# Reshaping a minibinder against a PemK/MazF toxin

The target is a bacterial PemK/MazF family toxin from a type II toxin-antitoxin system.

Target sequence: MTPEQRTIVLIPVPFSDFSSTKRRPVLVLSTTAHNLRSEDVLVAAITSKLTRQRNSIRITAADLEQGTLKRDSLVRADKIYTLSKSLLLKQFGKLSEAKFRRVLSALDKVLGR

Starting binder sequence: DDEEEFEFSALQFLSFVTTARKRVRRSPKLSMEEFDRVVQRGMEAAVKLRSFNEAFELVRKFLSQ

Predicted structure:
């Protein structure tokens, strides 16, 4: 699939807790134009552990333009990965522009910009 | 936190698989079907062992043949 920027997509990750869930959300950071022309997308990790993290942006269901969120989560702006589009199982939601800009601002701080 | 580190290791492994898959696609010797099976075995081993070390090793060995 070719995701748009700001989408939350599910990827196949092994069980990491007692849940039977085999799929985890990640936030698509790369532009829609990049995602169209590349086999890969750039993503940030999303975790449901709400620890205080300097480079994390808390997201709630109210921050989604599309989809739902079962529990509040953190986007880790310092945990960024390049993943093949073939690993993307489905679109789970889409983050609002306002919250996405805060994710990008957190990443800018990591990069010293 | 051990659970969070395991999740980040899983993402690191999938990122490595992303790069490795390109190599398999370009290779006349390596089978994509076998690669996918090796990746799946690595994922299963990571769950059992709570570590991606074996998963990385399995894929590296596959790429070296």
């Amino acid at each position: 699939m070719t995701p748009e920027q700001r989408t939350i997509v599910l990827i196949p990750v092994p069980f990491s807790d007692f849940s039977s869930t085999k799929r985890r959300p990640v936030l698509v950071l790369s532009t829609t134009a990049h995602n169209l022309r590349s086999e890969d997308v750039l993503v940030a990790a999303i975790t449901s552990k709400l620890t205080r993290q300097r480079n994390s942006i808390r997201i709630t269901a109210a921050d989604l333009e599309q989809g739902t969120l079962k529990r509040d989560s953190l986007v880790r702006a310092d945990k960024i990965y390049t993943l093949s589009k073939s690993l993307l199982l489905k679109q789970f939601g889409k983050l609002s522009e306002a919250k996405f800009r805060r994710v990008l601002s957190a990443l800018d701080k990591v990069l010293g910009r | 936190d051990d659970e969070e580190e395991f999740e980040f290791s899983a993402l690191q492994f999938l990122s490595f698989v992303t790069t490795a898959r390109k190599r398999v696609r370009r290779s006349p010797k390596l089978s994509m079907e076998e690669f996918d099976r090796v990746v799946q075995r690595g994922m299963e081993a990571a769950v059992k062992l709570r570590s991606f070390n074996e998963a990385f090793e399995l894929v590296r060995k596959f790429l070296s043949q």

Every structure and every effect of a swap described here is inferred from computation, not measured.

## S to E at position 15

Is S to E at position 15 likely to make the binder stickier? No, predicted binding is unchanged. In the binder's first helix, S15 hydrogen-bonds to the backbone of target T82. Glutamate keeps that bond and also leans on target Y81, to no evident benefit, so serine stays.

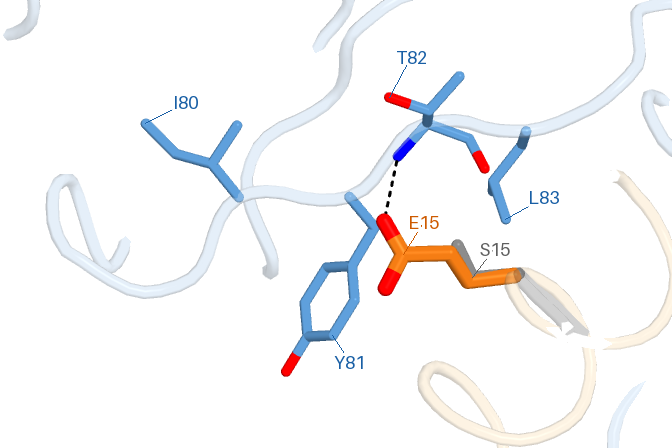
S to E at position 15, with the old side chain gray, the new one orange, and target I80 through L83 blue. In every panel, a dashed line is a polar contact in that particular model; some don't hold up in repeat predictions, and the text doesn't count them.

## E to Q at position 3, E to R at position 4

True or false: the mutant with E to Q at position 3 and E to R at position 4 binds less tightly than the running best? True, by prediction. Position 3 loses only a glancing contact, while position 4 trades a salt bridge with target R76 for packing against target K49. A positive charge may suit that basic patch poorly, but neither swap is isolated. Both are dropped.

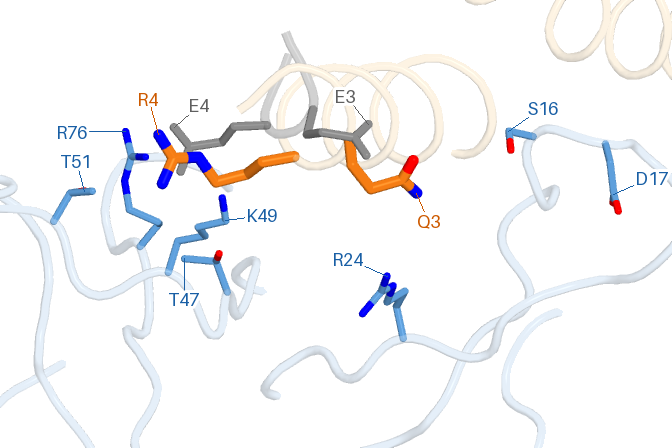
E to Q at position 3 and E to R at position 4, with target S16, D17, K49 and R76.

## V to I at position 47

Suppose we are considering ordering V to I at position 47: does it bind better or worse? Neither, it is predicted to be about the same. From the second helix, valine rests on target P14. Isoleucine also reaches F15 and S16 in that target loop, but touching more brings no gain, and valine stays.

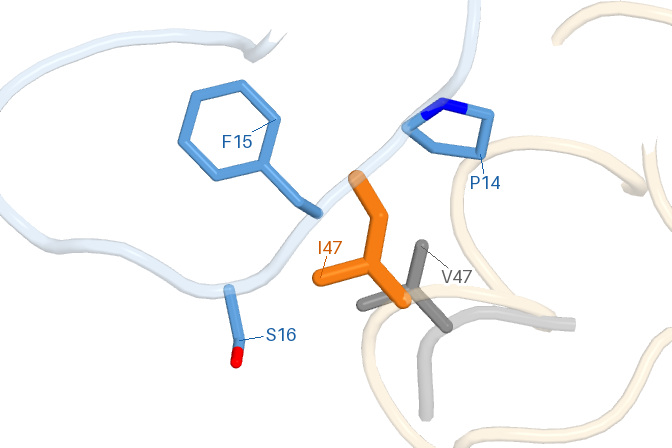
V to I at position 47, beside target P14, F15 and S16.

## M to L at position 43

Is M to L at position 43 tolerated without loss of affinity? Yes, with computed affinity unchanged. Either hydrophobic side chain meets target P14 from the second helix, apparently doing the same job. We keep methionine.

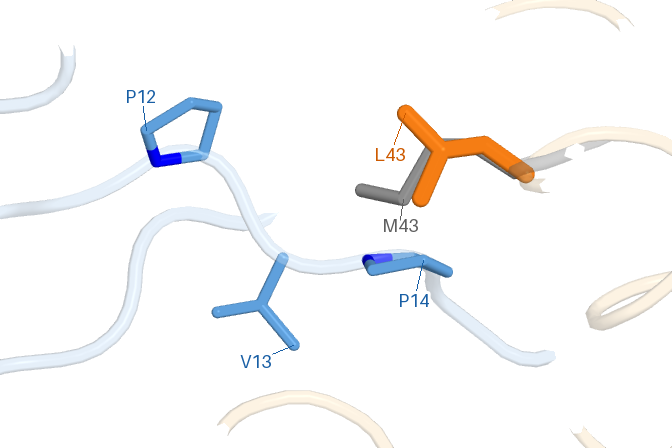
M to L at position 43, beside target P12, V13 and P14.

## E to P at position 7, V to L at position 47

Does E to P at position 7 with V to L at position 47 outperform the running best? No, it is predicted to underperform badly. Proline still touches target R24 but loses the salt bridge to it, while leucine contacts target P14 and F15. Proline also tends to disrupt helices, making it the likelier culprit, though the pair cannot be separated. Neither is kept.

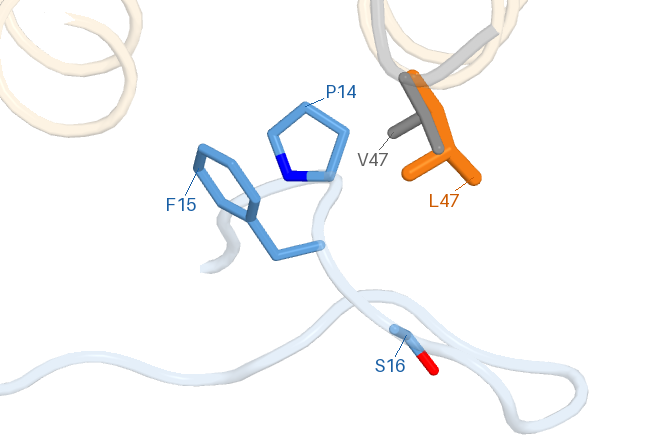
V to L at position 47, beside target P14, F15 and S16.

## L to A at position 11, R to N at position 25

Does L to A at position 11 with R to N at position 25 do anything to binding? Yes, it greatly weakens predicted binding. Binder L11 nestles against target I11, A45 and Y81, whereas alanine only grazes the surface. Asparagine gives up the salt bridge to target E39, and the binder shifts its position. Either loss could matter, and both swaps are discarded.

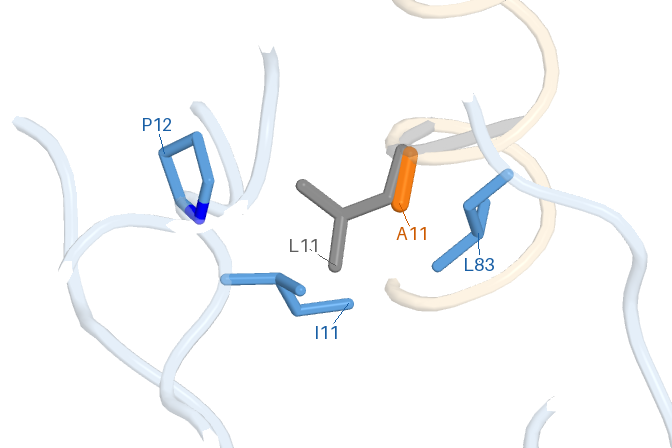
L to A at position 11, with the old binder overlaid on the new pose near target I11, P12 and L83.

## F to Q at position 8

Is F to Q at position 8 likely to make the binder stickier? No, we expect little change. The ring lies against target A45, R76 and K79, while glutamine makes only faint contact. The contacts do not explain why this costs so little. Phenylalanine remains.

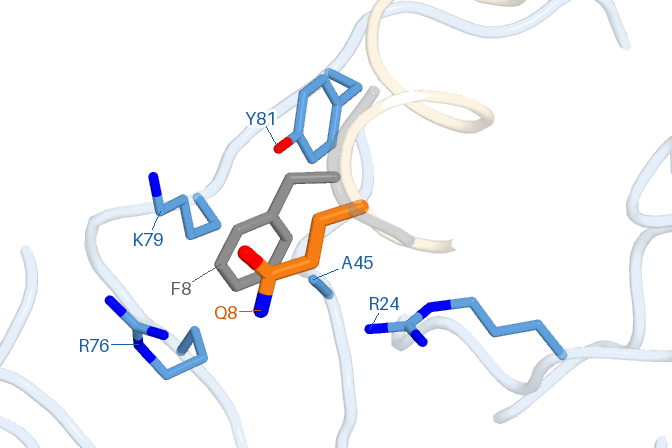
F to Q at position 8, with target A45, R76 and K79.

## E to V at position 4, E to R at position 7

True or false: E to V at position 4 with E to R at position 7 loosens binding? False; modelled binding is roughly equal. The salt bridges to target R76 and R24 disappear, and arginine brings a like charge near the latter. However, valine meets target K49, arginine touches target T47 and bonds to the backbone of target I46, and binder E3 and R50 gain hydrogen bonds to target S16. These gains may offset the losses. The pair is not adopted.

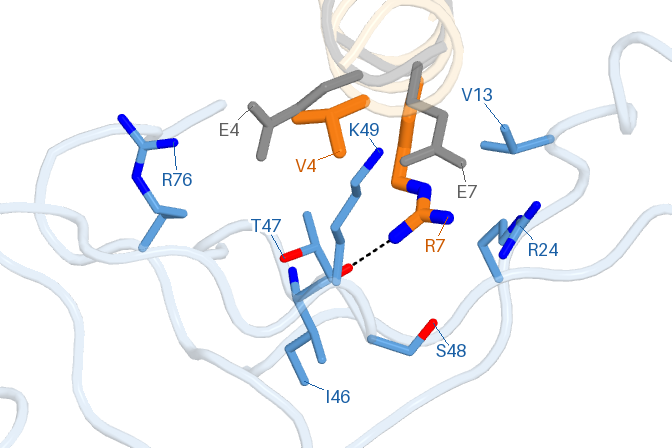
E to V at position 4 and E to R at position 7, with target R24, I46, T47, K49 and R76.

## S to Y at position 15

If we order S to Y at position 15, should we expect better or worse binding? Much worse, according to the prediction. With tyrosine replacing the serine that bonds to target T82, the binder cannot be placed reliably. The ring may be too bulky, but we have no dependable contacts to check. Serine stays.

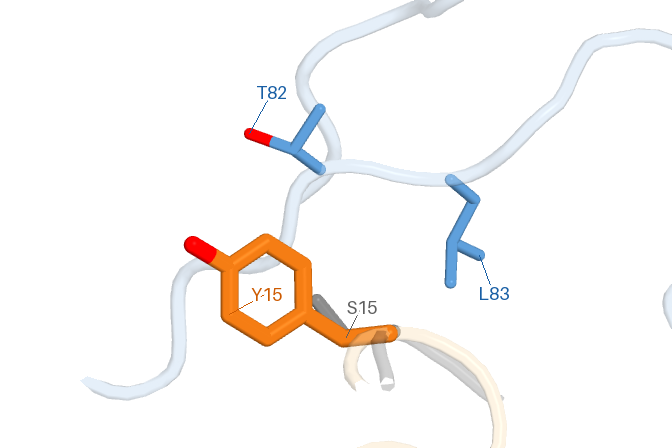
S to Y at position 15, with target T82 and L83.

## F to Y at position 6

Is F to Y at position 6 tolerated without loss of affinity? Yes, and predicted affinity even improves. Phenylalanine touches target S16, whereas tyrosine settles against target P14 and hydrogen-bonds to its backbone. Binder R50 now meets target S16. The added hydroxyl plausibly helps anchor this loop, and the mutant becomes the running best.

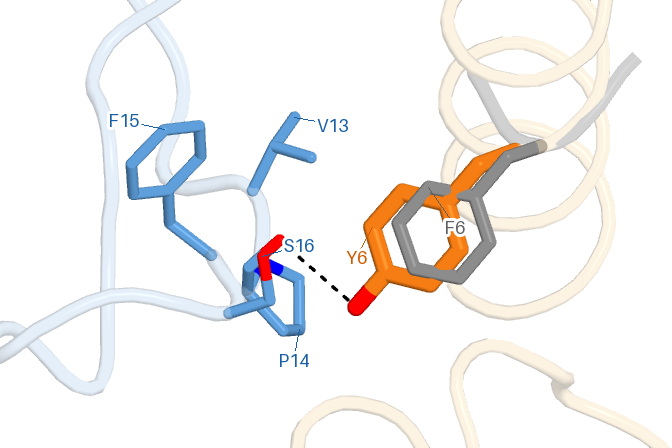
F to Y at position 6, beside target V13 through S16.

## R to K at position 25, V to W at position 47

Does R to K at position 25 with V to W at position 47 outperform the running best? No, its computed binding is weaker. Lysine preserves the salt bridge to target E39. Valine now touches target P14, F15 and S16, but tryptophan keeps only P14. That suggests an awkward fit for the large ring, although lysine may contribute. Both swaps are set aside.

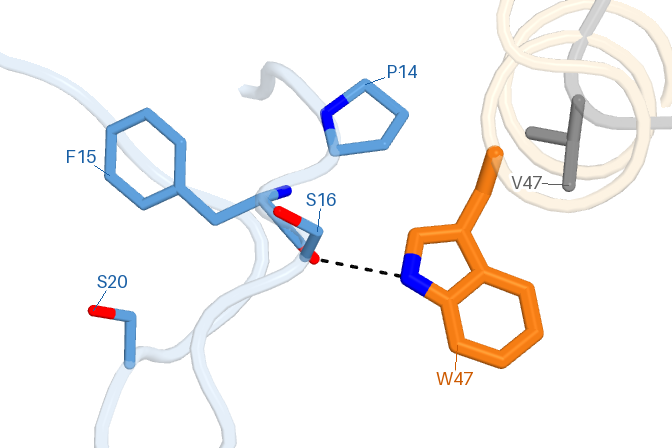
V to W at position 47, with target P14, F15, S16 and S20.

## L to Q at position 11

Does L to Q at position 11 affect binding at all? Yes, predicted binding falls sharply. Glutamine still reaches target I11 and Y81 but loses target A45, and binder L14 parts from target L87. A polar amide probably suits this greasy patch poorly, so leucine stays.

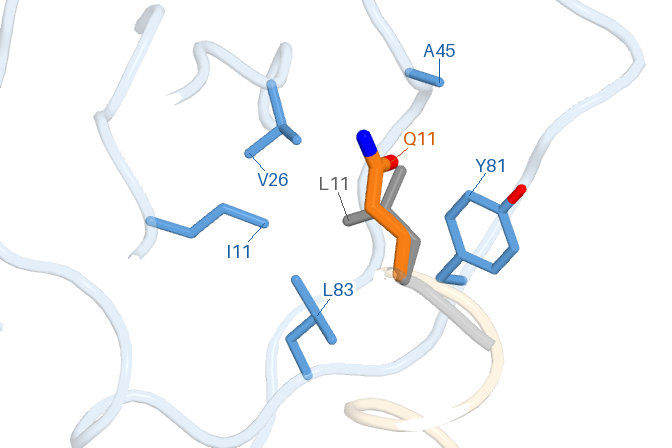
L to Q at position 11, among target I11, V26, A45 and Y81.

## V to A at position 47

Is V to A at position 47 likely to make the binder stickier? Yes, it is predicted to be stickier. Of valine's contacts, alanine keeps only target P14, yet binder Y6, L11 and L14 gain contacts with target V13, V26 and I11, respectively. A smaller residue may let the first helix seat more closely. This mutant is the new running best.

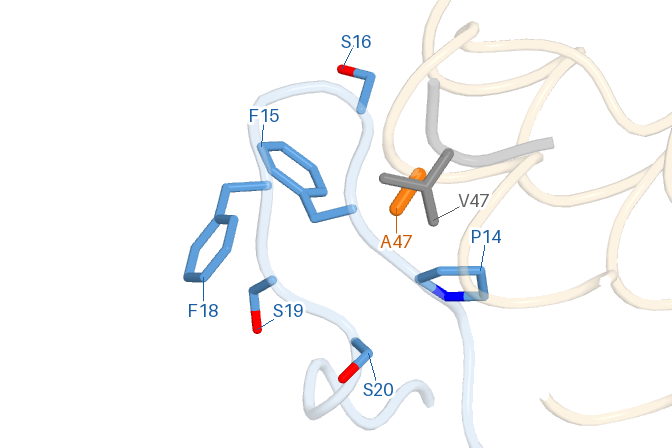
V to A at position 47, with target P14, F15 and S16.

## E to K at position 3

True or false: E to K at position 3 weakens binding? False; the predictions are roughly equal. Glutamate rests on target F15, while lysine sits near the like charge of target K22. New contacts from binder F8 to target T47 and binder R50 to target S16 may compensate. We retain glutamate.

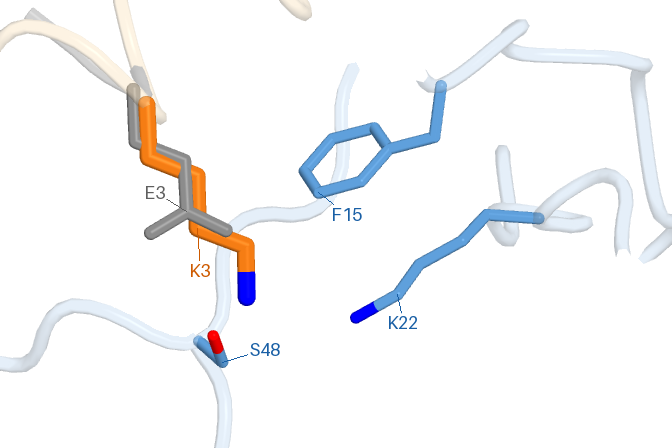
E to K at position 3, with target F15, K22 and S48.

## A to F at position 47

Would ordering A to F at position 47 get us better or worse binding? Far worse, by prediction. Both residues touch target P14, but with phenylalanine, binder Y6 loses its hydrogen bond there and its contact with target V13. Binder E4 also loses its bond to target T47. Bulk here seems to unsettle other contacts, so alanine stays.

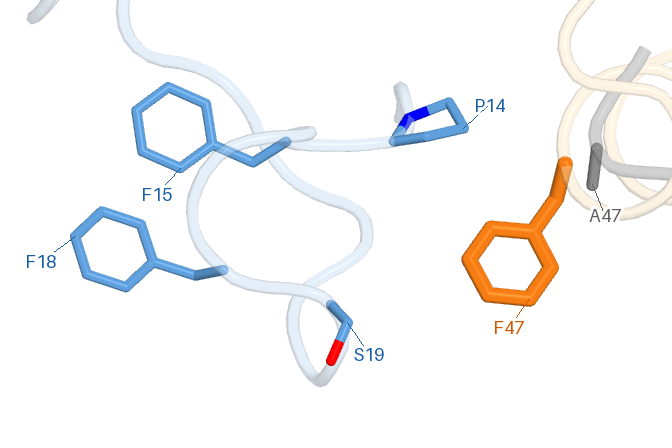
A to F at position 47, with target P14, F15, F18 and S19.

## S to E at position 15, R to K at position 21

Is S to E at position 15 with R to K at position 21 tolerated? Yes, and modelled affinity rises. Glutamate preserves serine's contacts with target Y81 and T82. Lysine hydrogen-bonds to target S86, where arginine has no lasting partner, and binder V17 gains target L87. Glutamate's earlier neutrality points toward lysine, but the background differs, so the credit stays with the pair. Both enter the running best.

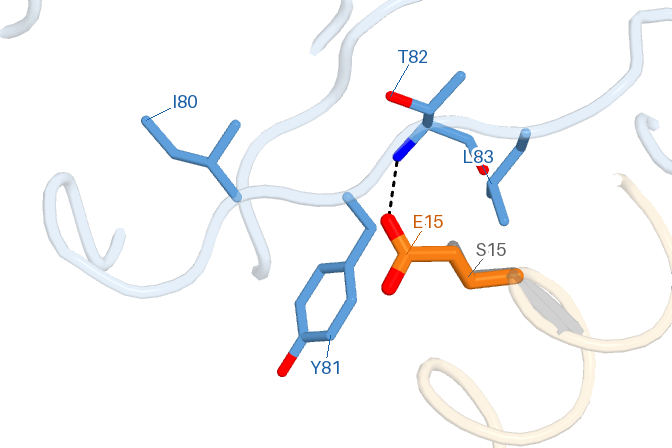
S to E at position 15, beside target I80 through L83.

## Y to F at position 6

Does Y to F at position 6 outperform the running best? No, they are predicted to perform alike. Phenylalanine keeps target V13 and P14 but loses target F15 and the backbone bond to P14. Binder R50 now bonds to that backbone, perhaps explaining why the hydroxyl matters less than before. Tyrosine stays.

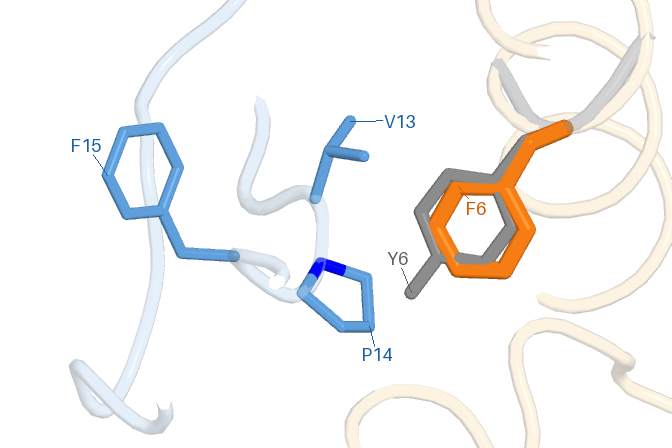
Y to F at position 6, beside target V13, P14 and F15.

## L to M at position 14, E to Y at position 15

Does L to M at position 14 with E to Y at position 15 change binding? Yes, computed binding is much weaker. Methionine keeps target P12 and L87 but loses I11. Tyrosine lies against target Y81 and T82 without the backbone hydrogen bond, and binder E4 and F8 lose target T47. This echoes the earlier tyrosine at 15, though methionine may share the blame. Neither is kept.

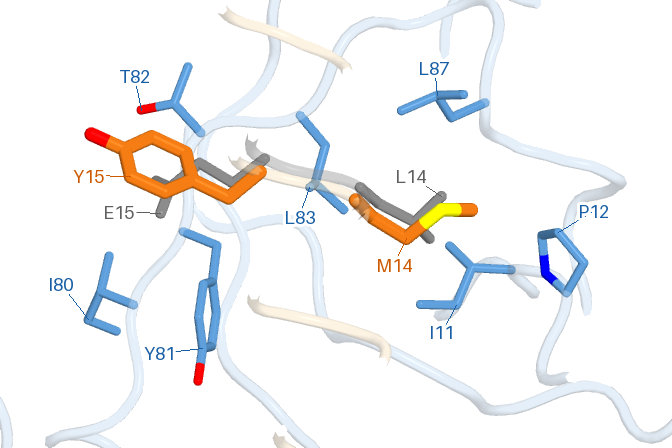
L to M at position 14 and E to Y at position 15, with target I11, P12, Y81, T82 and L87.

## What does this target want?

The best design carries F to Y at position 6, S to E at position 15, R to K at position 21 and V to A at position 47. It is predicted to bind far better than the start, with a confidently modelled interface.

Final binder sequence: DDEEEYEFSALQFLEFVTTAKKRVRRSPKLSMEEFDRVVQRGMEAAAKLRSFNEAFELVRKFLSQ

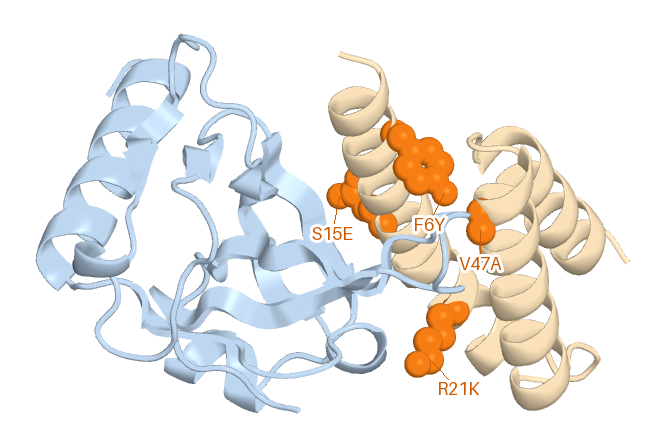
The final complex, with the target pale blue, the binder pale orange, and side chains that differ from the start as orange spheres.

The predictions favor a first helix with a hydrophobic center: binder L11 against target I11, V26, A45 and Y81, with binder L14 alongside. At the target's P14 loop, they favor a small alanine at binder position 47 and an aromatic ring at 6, where tyrosine helps in one background and ties with phenylalanine in another. Position 15 accepts serine or glutamate, each bonding to the backbone of target T82, and glutamate does well paired with lysine at 21.

Around that center, binder E4, E7, K22 and R25 form salt bridges with target R76, R24, D40 and E39, respectively, although the first two can be exchanged for other contacts. Positions 3, 8 and 43 also allow some change. The predictions argue against polar glutamine at 11 and bulky rings at 15 or 47 and, less certainly because they come in paired swaps, against alanine at 11, proline at 7 and arginine at 4.